A binder for the DUF2294 domain-containing protein from Alicyclobacillus must cover nonpolar side chains on helices and strands while also satisfying the charges and backbone groups of neighboring loops. The starting design is a 68-residue minibinder with two helices. All structures and shifts in binding described here are computed, and none is confirmed by experiment.

Target sequence: MGVHKGDGRGHRASGARFQQPGARGAKKAYRKGPEQITTRFLGSWAICEMRGTLTGMQKFVAKTAEGPRIVHELRTTFVKQIYKDEAVRKEVEDTVGAKLVQLYCDFDVGSDTAMTVYVFDRPLGLDTHRHTG

Starting binder sequence: SVIEKQLKKAEKEAEKLSKEFDKVFKSGSSEKSIKKLEKLIKKIDDIEQMMSFLYDLLDIAKAAKENR

This is the structural model for those sequences.
Amino acid sequence: MGVHKGDGRGHRASGARFQQPGARGAKKAYRKGPEQITTRFLGSWAICEMRGTLTGMQKFVAKTAEGPRIVHELRTTFVKQIYKDEAVRKEVEDTVGAKLVQLYCDFDVGSDTAMTVYVFDRPLGLDTHRHTG
Amino acid sequence: SVIEKQLKKAEKEAEKLSKEFDKVFKSGSSEKSIKKLEKLIKKIDDIEQMMSFLYDLLDIAKAAKENR
């Protein structure tokens, strides 16, 4: 039993309950977020790395000849939609103390990794090594 | 927060659509059902992608508060 990715195979026992390594029941297309996310600040930048973000549909499409290009395009197009949500944008801007002026992103389908740099209109004073209290 | 509120809303909508997908999938494989499944898959994918970016922004907000 147990589907530990990259470990082994043959977990498809037809009888008894074979369990997923790590006791995972949620292995379907729907998931509630990326597997890992890391944010660091540098000057006027917030730099986000997100791993494990491909949707079930995107994983399926990525197996086709044109799939990786299509997935890349979908992810970069969607950024425009989030960027234009004024309430979400304002919350981020109020929290960091600066206005968001640019966003750069790229996505590597093979490693399921998104890198996004949020550029603000002034240094944030939030660099990872800073402590103000 | 607005971001958390929108994430919660997106999670509920994705769950609702996933249940509808399962229901339509179990009802058979007519051409009408297949078209419904295709539309549901796209809607679910759009929502999950939006959720990924909202998690990005939420993490920025949390990290900024922690660094203040």

## Mutant 1: A63S

A63S leaves predicted affinity essentially unchanged. Serine at this second-helix position rests against target Thr39 and Phe41 just as alanine does, and its hydroxyl finds no hydrogen bond to the target. The starting design remains the incumbent, the best design so far.

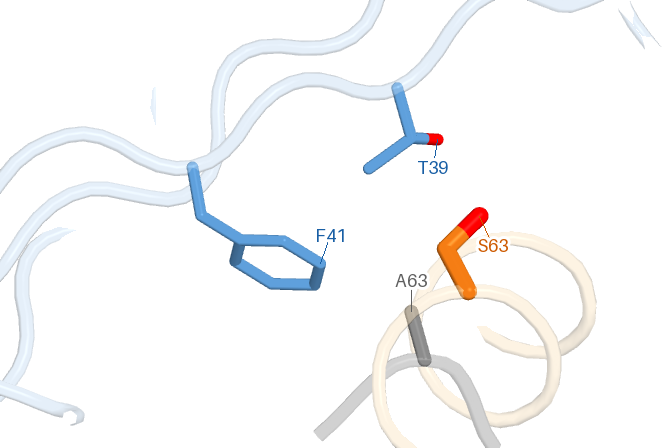
A63S beside target Thr39 and Phe41, with the old side chain gray, the new one orange and target residues blue. These views use one predicted model apiece and draw its polar contacts as dashes; only those that persist from model to model count as bonds in the text.

## Mutant 2: Q49M + D59H

Q49M + D59H is predicted to boost binding and becomes the incumbent. In the second helix, Met49 gives up glutamine's hydrogen bond to target Gln58 and lies against Gln58, Leu74 and Phe78. His59 retains aspartate's contact with target Ile37 and hydrogen bond to Thr39, while also reaching Thr38, His131 and Thr132 and bonding to the Gly133 backbone. The ring's broader surface or methionine's nonpolar character could explain the gain, but neither replacement is tested alone.

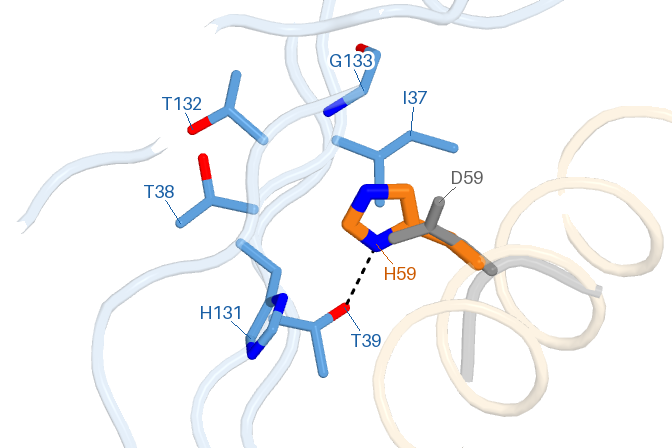
D59H with target Ile37, Thr38, Thr39, His131, Thr132 and Gly133.

## Mutant 3: E11I + E15Q

E11I + E15Q ties with the incumbent in the prediction and is set aside. In the first helix, Glu11 touches target Arg31 and Glu15 forms a salt bridge with it, whereas neither new residue holds a lasting target contact. That charge pairing therefore seems dispensable.

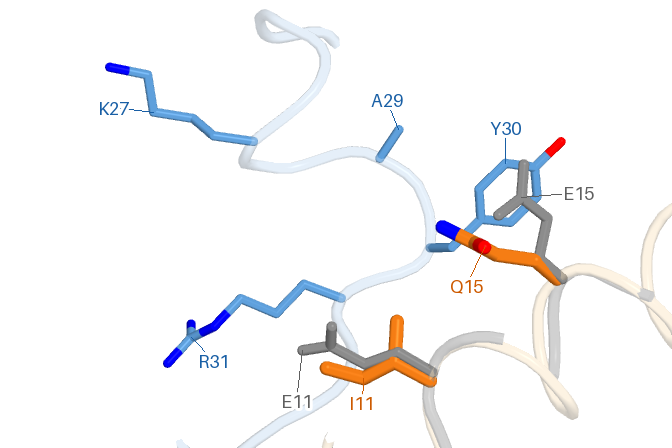
E11I + E15Q near target Lys27, Ala29, Tyr30 and Arg31.

## Mutant 4: E15V + E66I

E15V + E66I is expected neither to help nor to hurt, so the incumbent stays. Val15 trades the salt bridge to target Arg31 for contact with Lys27, and Ile66 leans on target His131 instead of hydrogen-bonding to it. Packing may offset the lost polar interactions.

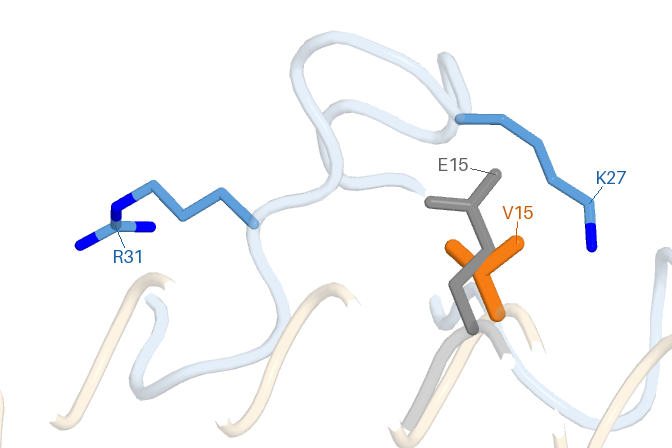
E15V with target Lys27 and Arg31.

## Mutant 5: I41L + S52L

With I41L + S52L, predicted affinity holds steady, and neither replacement is kept. Both sit in the second helix. Leu41 meets target Met57 as isoleucine does, while Leu52 adds target Thr53 to serine's contact with Pro34, apparently to little effect.

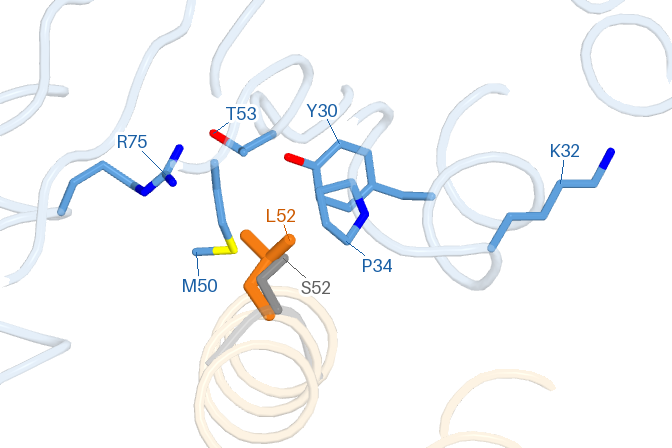
S52L among target Pro34, Met50, Thr53 and their neighbors.

## Mutant 6: S52Y

S52Y is level with the incumbent by the score and is not adopted. Tyrosine extends beyond target Pro34 to Gly33 and Thr53, while binder Met49 loses touch with target Gln58. Position 52 seems to accept bulk without profiting from it.

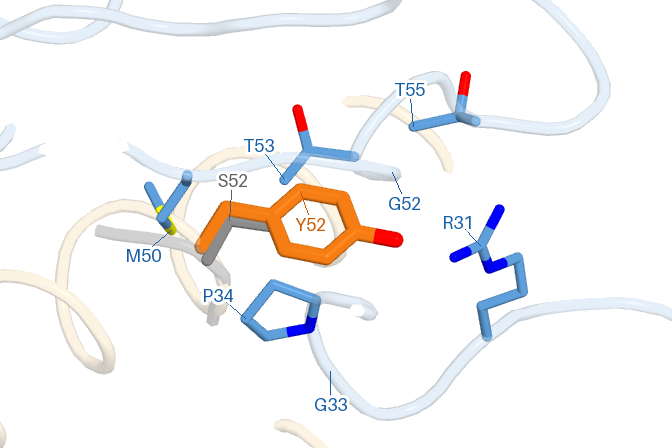
S52Y near target Gly33, Pro34, Met50 and Thr53.

## Mutant 7: F53E

Predicted affinity increases with F53E, which joins the incumbent. Phe53, in the second helix, contacts target Val79 and Ile82; glutamate keeps both and also touches Phe78. These nonpolar contacts do not readily explain a preference for a charged residue. The benefit may arise elsewhere, since binder Glu11 gains a salt bridge to target Lys32 and binder Glu48 a hydrogen bond to the target Arg31 backbone.

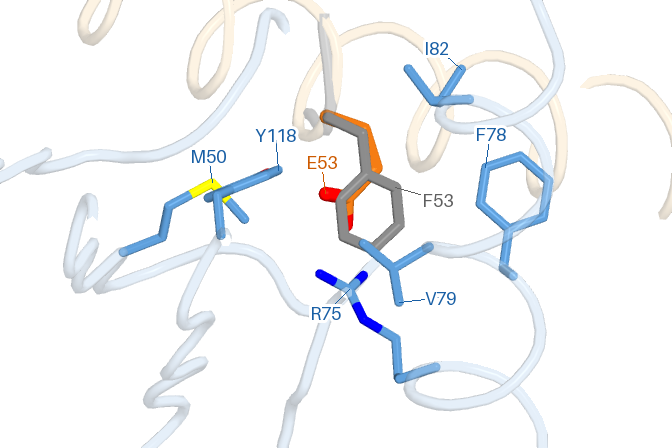
F53E with target Arg75, Phe78, Val79 and Ile82.

## Mutant 8: E48A + K65L

E48A + K65L comes out behind in the prediction and is dropped. Glu48, in the second helix, lies against target Tyr30, Arg31 and Thr55 and bonds to the Arg31 backbone, but alanine reaches only Tyr30. Binder Glu11 also loses its salt bridge. Leu65 preserves lysine's contact with target Thr95, which points to position 48 as the likelier cause without isolating it.

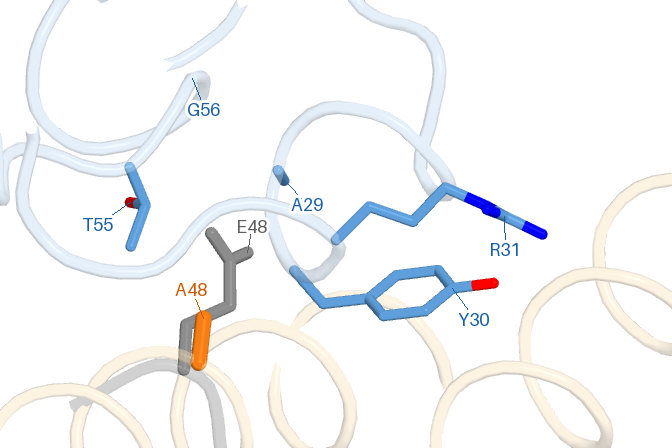
E48A beside target Tyr30, Arg31 and Thr55.

## Mutant 9: V2I

V2I makes no appreciable difference to predicted binding, and valine stays. At the start of the first helix, either residue touches target Ala87 and hydrogen-bonds to Glu91. That bond uses the binder's backbone, which may explain the tolerance.

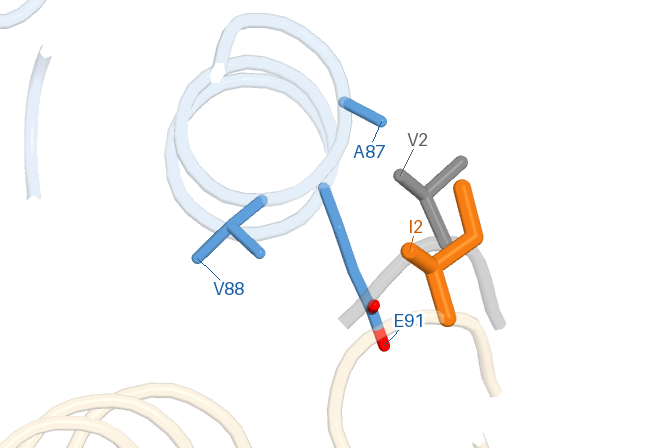
V2I with target Ala87, Val88 and Glu91.

## Mutant 10: V2L + D45T

V2L + D45T is expected to hurt binding and is discarded. Leu2 keeps valine's contacts and adds target Val88. In the second helix, Asp45 hydrogen-bonds to target Thr55 and Gln58 and touches Met57, whereas threonine meets only Leu74. Binder Glu48 also exchanges its bond to the target Arg31 backbone for one to Thr55. Disruption of this polar network is a plausible cause, although the replacements are not separated.

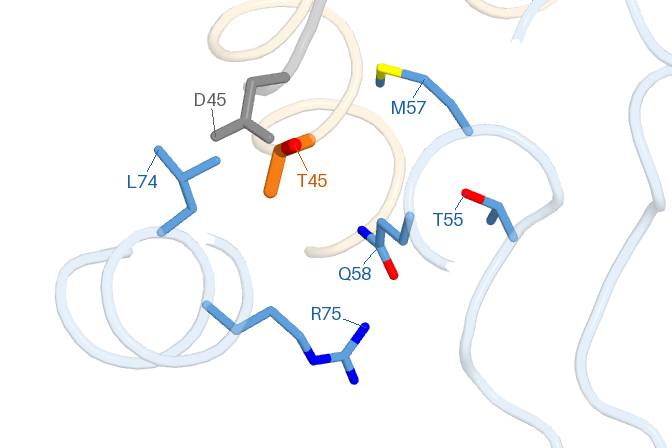
D45T among target Thr55, Met57, Gln58 and Leu74.

## Mutant 11: E48N

Predicted affinity decreases sharply with E48N, so the incumbent stands. Asparagine still touches target Tyr30 and Thr55 but loses Arg31 and its backbone hydrogen bond, and binder Glu11 parts from target Lys32. The alanine mutant shares these losses, suggesting that glutamate's reach and charge secure this loop. The contacts do not explain why the penalty is larger here.

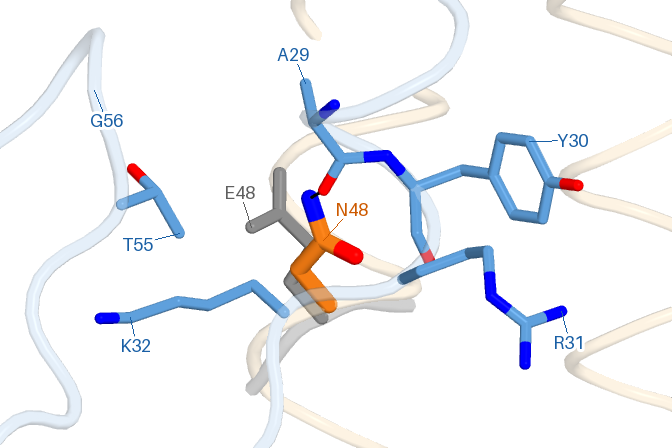
E48N near target Tyr30, Arg31, Lys32 and Thr55.

## Mutant 12: I44Y + M49E

I44Y + M49E is inferior by the score and is not retained. Tyr44 contacts target Thr55 and Met57 in place of isoleucine's partner Tyr30, and binder Asp45 loses its hold on those same two residues. Glu49 keeps target Phe78 but gives up methionine's contacts with Leu74 and Arg75. Displacement of Asp45, reduced nonpolar packing or both may be responsible.

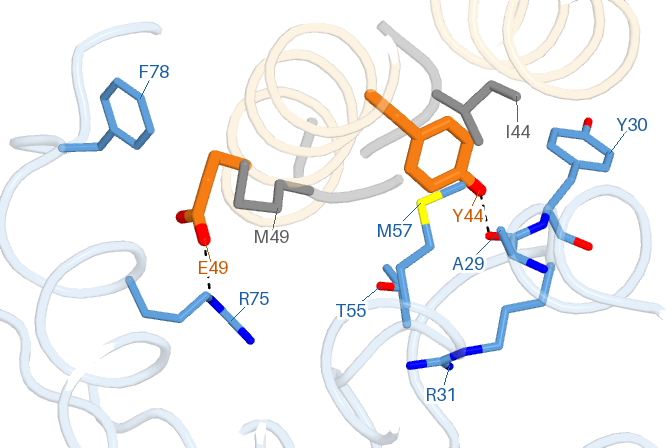
I44Y + M49E with target Tyr30, Thr55, Met57, Arg75 and Phe78.

## Mutant 13: V2Y + S52I

The prediction is about even for V2Y + S52I, leaving the incumbent in place. Tyr2 adds target Val88 to valine's contacts, and Ile52 adds target Thr53 to serine's contact with target Met50. Extra surface at these positions again appears to earn little.

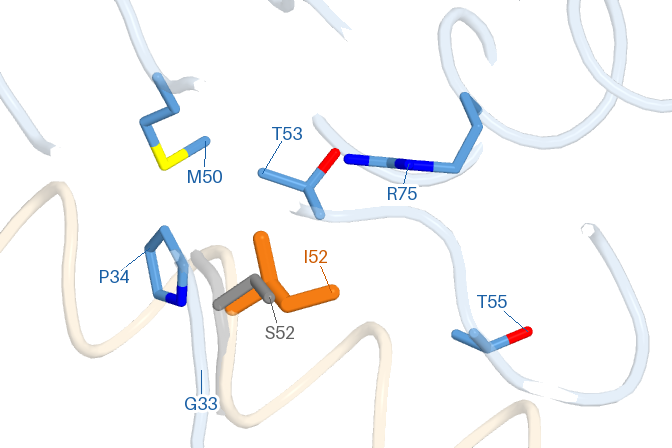
S52I beside target Pro34, Met50 and Thr53.

## Mutant 14: S18V + A61V

S18V + A61V comes out ahead in the prediction, and both replacements are carried forward. In the first helix, Ser18 only grazes target Ala29 and Tyr30, while valine settles against Ala29. In the second, Val61 keeps alanine's contact with target Thr95 and extends to Val92. Modestly larger nonpolar groups probably fill spare room, though their separate contributions are unknown.

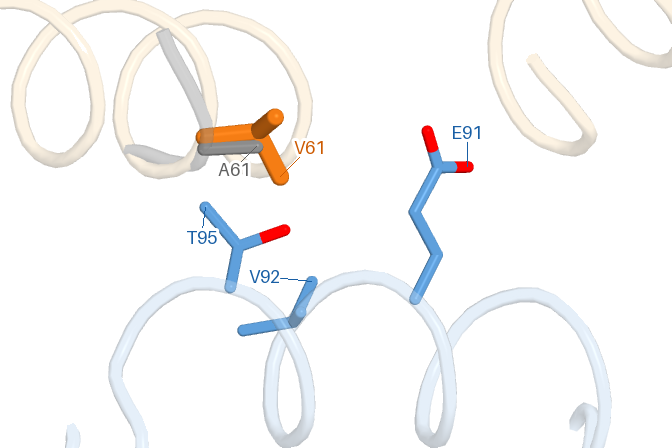
A61V with target Glu91, Val92 and Thr95.

## Mutant 15: M51I

M51I is neutral by the score and is not taken up. Methionine in the second helix lies against target Lys32, whereas the shorter isoleucine merely brushes Lys32 and Gly33. Binder Glu11 loses its salt bridge and Glu48 its bond to the target Arg31 backbone, so these interactions alone seem insufficient to explain the earlier outcomes.

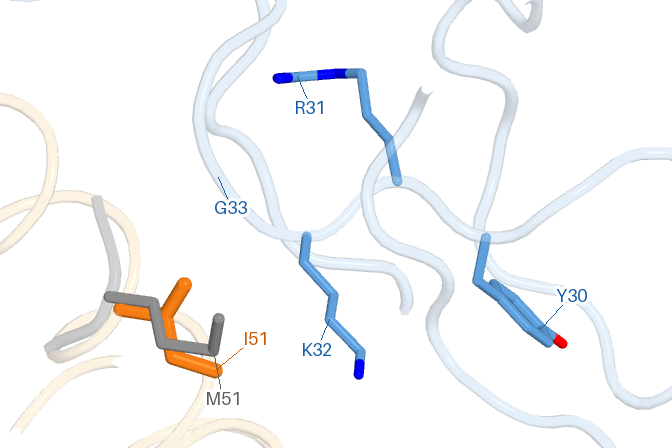
M51I near target Tyr30, Arg31, Lys32 and Gly33.

## Mutant 16: D56Q

Predicted binding is much the same with D56Q, and aspartate remains. Both side chains contact target Cys48 and Met50 and hydrogen-bond to Tyr118, suggesting that this patch of strands does not require a negative charge.

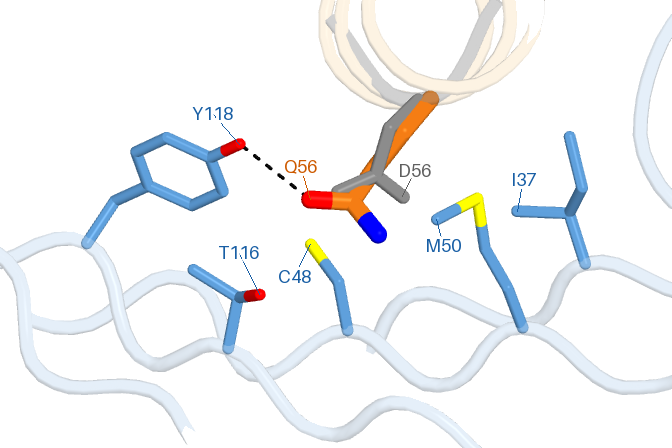
D56Q among target Cys48, Met50 and Tyr118.

## Mutant 17: S52H + E53V

S52H + E53V is predicted to diminish binding and is rejected. His52 adds contacts with target Gly33 and Pro34, and a bond to the Thr53 backbone replaces serine's bond to that residue. Val53 retains target Val79 and Ile82 but loses Phe78. Binder Glu11 and Asp45 also lose their polar links to target Lys32 and Gln58, respectively. Earlier tolerance at position 52 makes E53V the likelier cause, though histidine cannot be excluded.

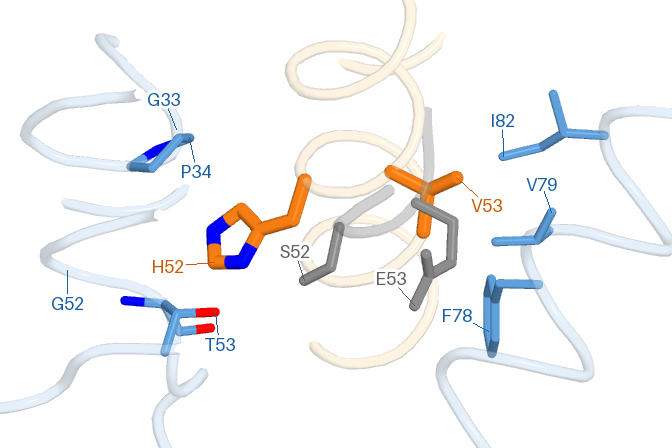
S52H + E53V with target Gly33, Pro34, Thr53, Phe78, Val79 and Ile82.

## Final design and target preferences

The best design overall is mutant 14, carrying S18V + Q49M + F53E + D59H + A61V. It is far superior to the start by the score, and its interface is modelled with confidence.

Final binder sequence: SVIEKQLKKAEKEAEKLVKEFDKVFKSGSSEKSIKKLEKLIKKIDDIEMMMSELYDLLHIVKAAKENR

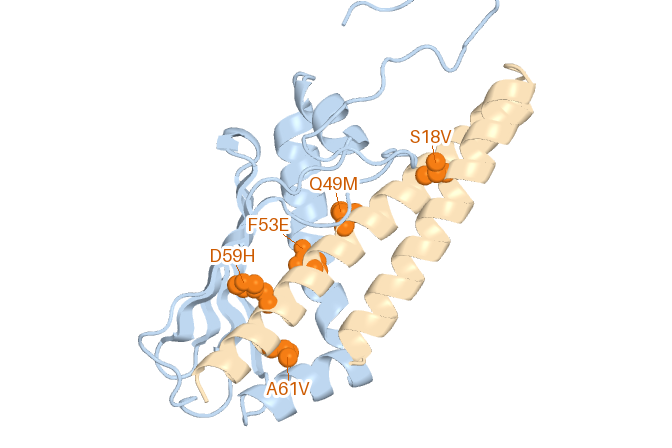
The final complex, with the target pale blue, the binder pale orange and side chains that differ from the start as orange spheres.

The predictions favor an interface carried mainly by the binder's second helix. Glu48 against the target's Tyr30–Arg31 loop is the clearest preference. Paired replacements also support a hydrogen-bonding Asp45, a nonpolar Met49, a histidine at 59 that both packs and bonds, and valines at 18 and 61. At position 53, glutamate is favored over phenylalanine despite its nonpolar neighbors. Binder Tyr55, Leu57 and Ile60 supply further modelled packing, but alternatives there are untested.

Added bulk at binder positions 2 and 52 brings no predicted gain, and position 56 accepts either aspartate or glutamine as a partner for target Tyr118. Above all, the predictions argue against shortening Glu48. More tentatively, they disfavor disturbing the hydrogen bonds of Asp45, combining a bulky residue at 44 with a charge at 49, or pairing valine at 53 with histidine at 52.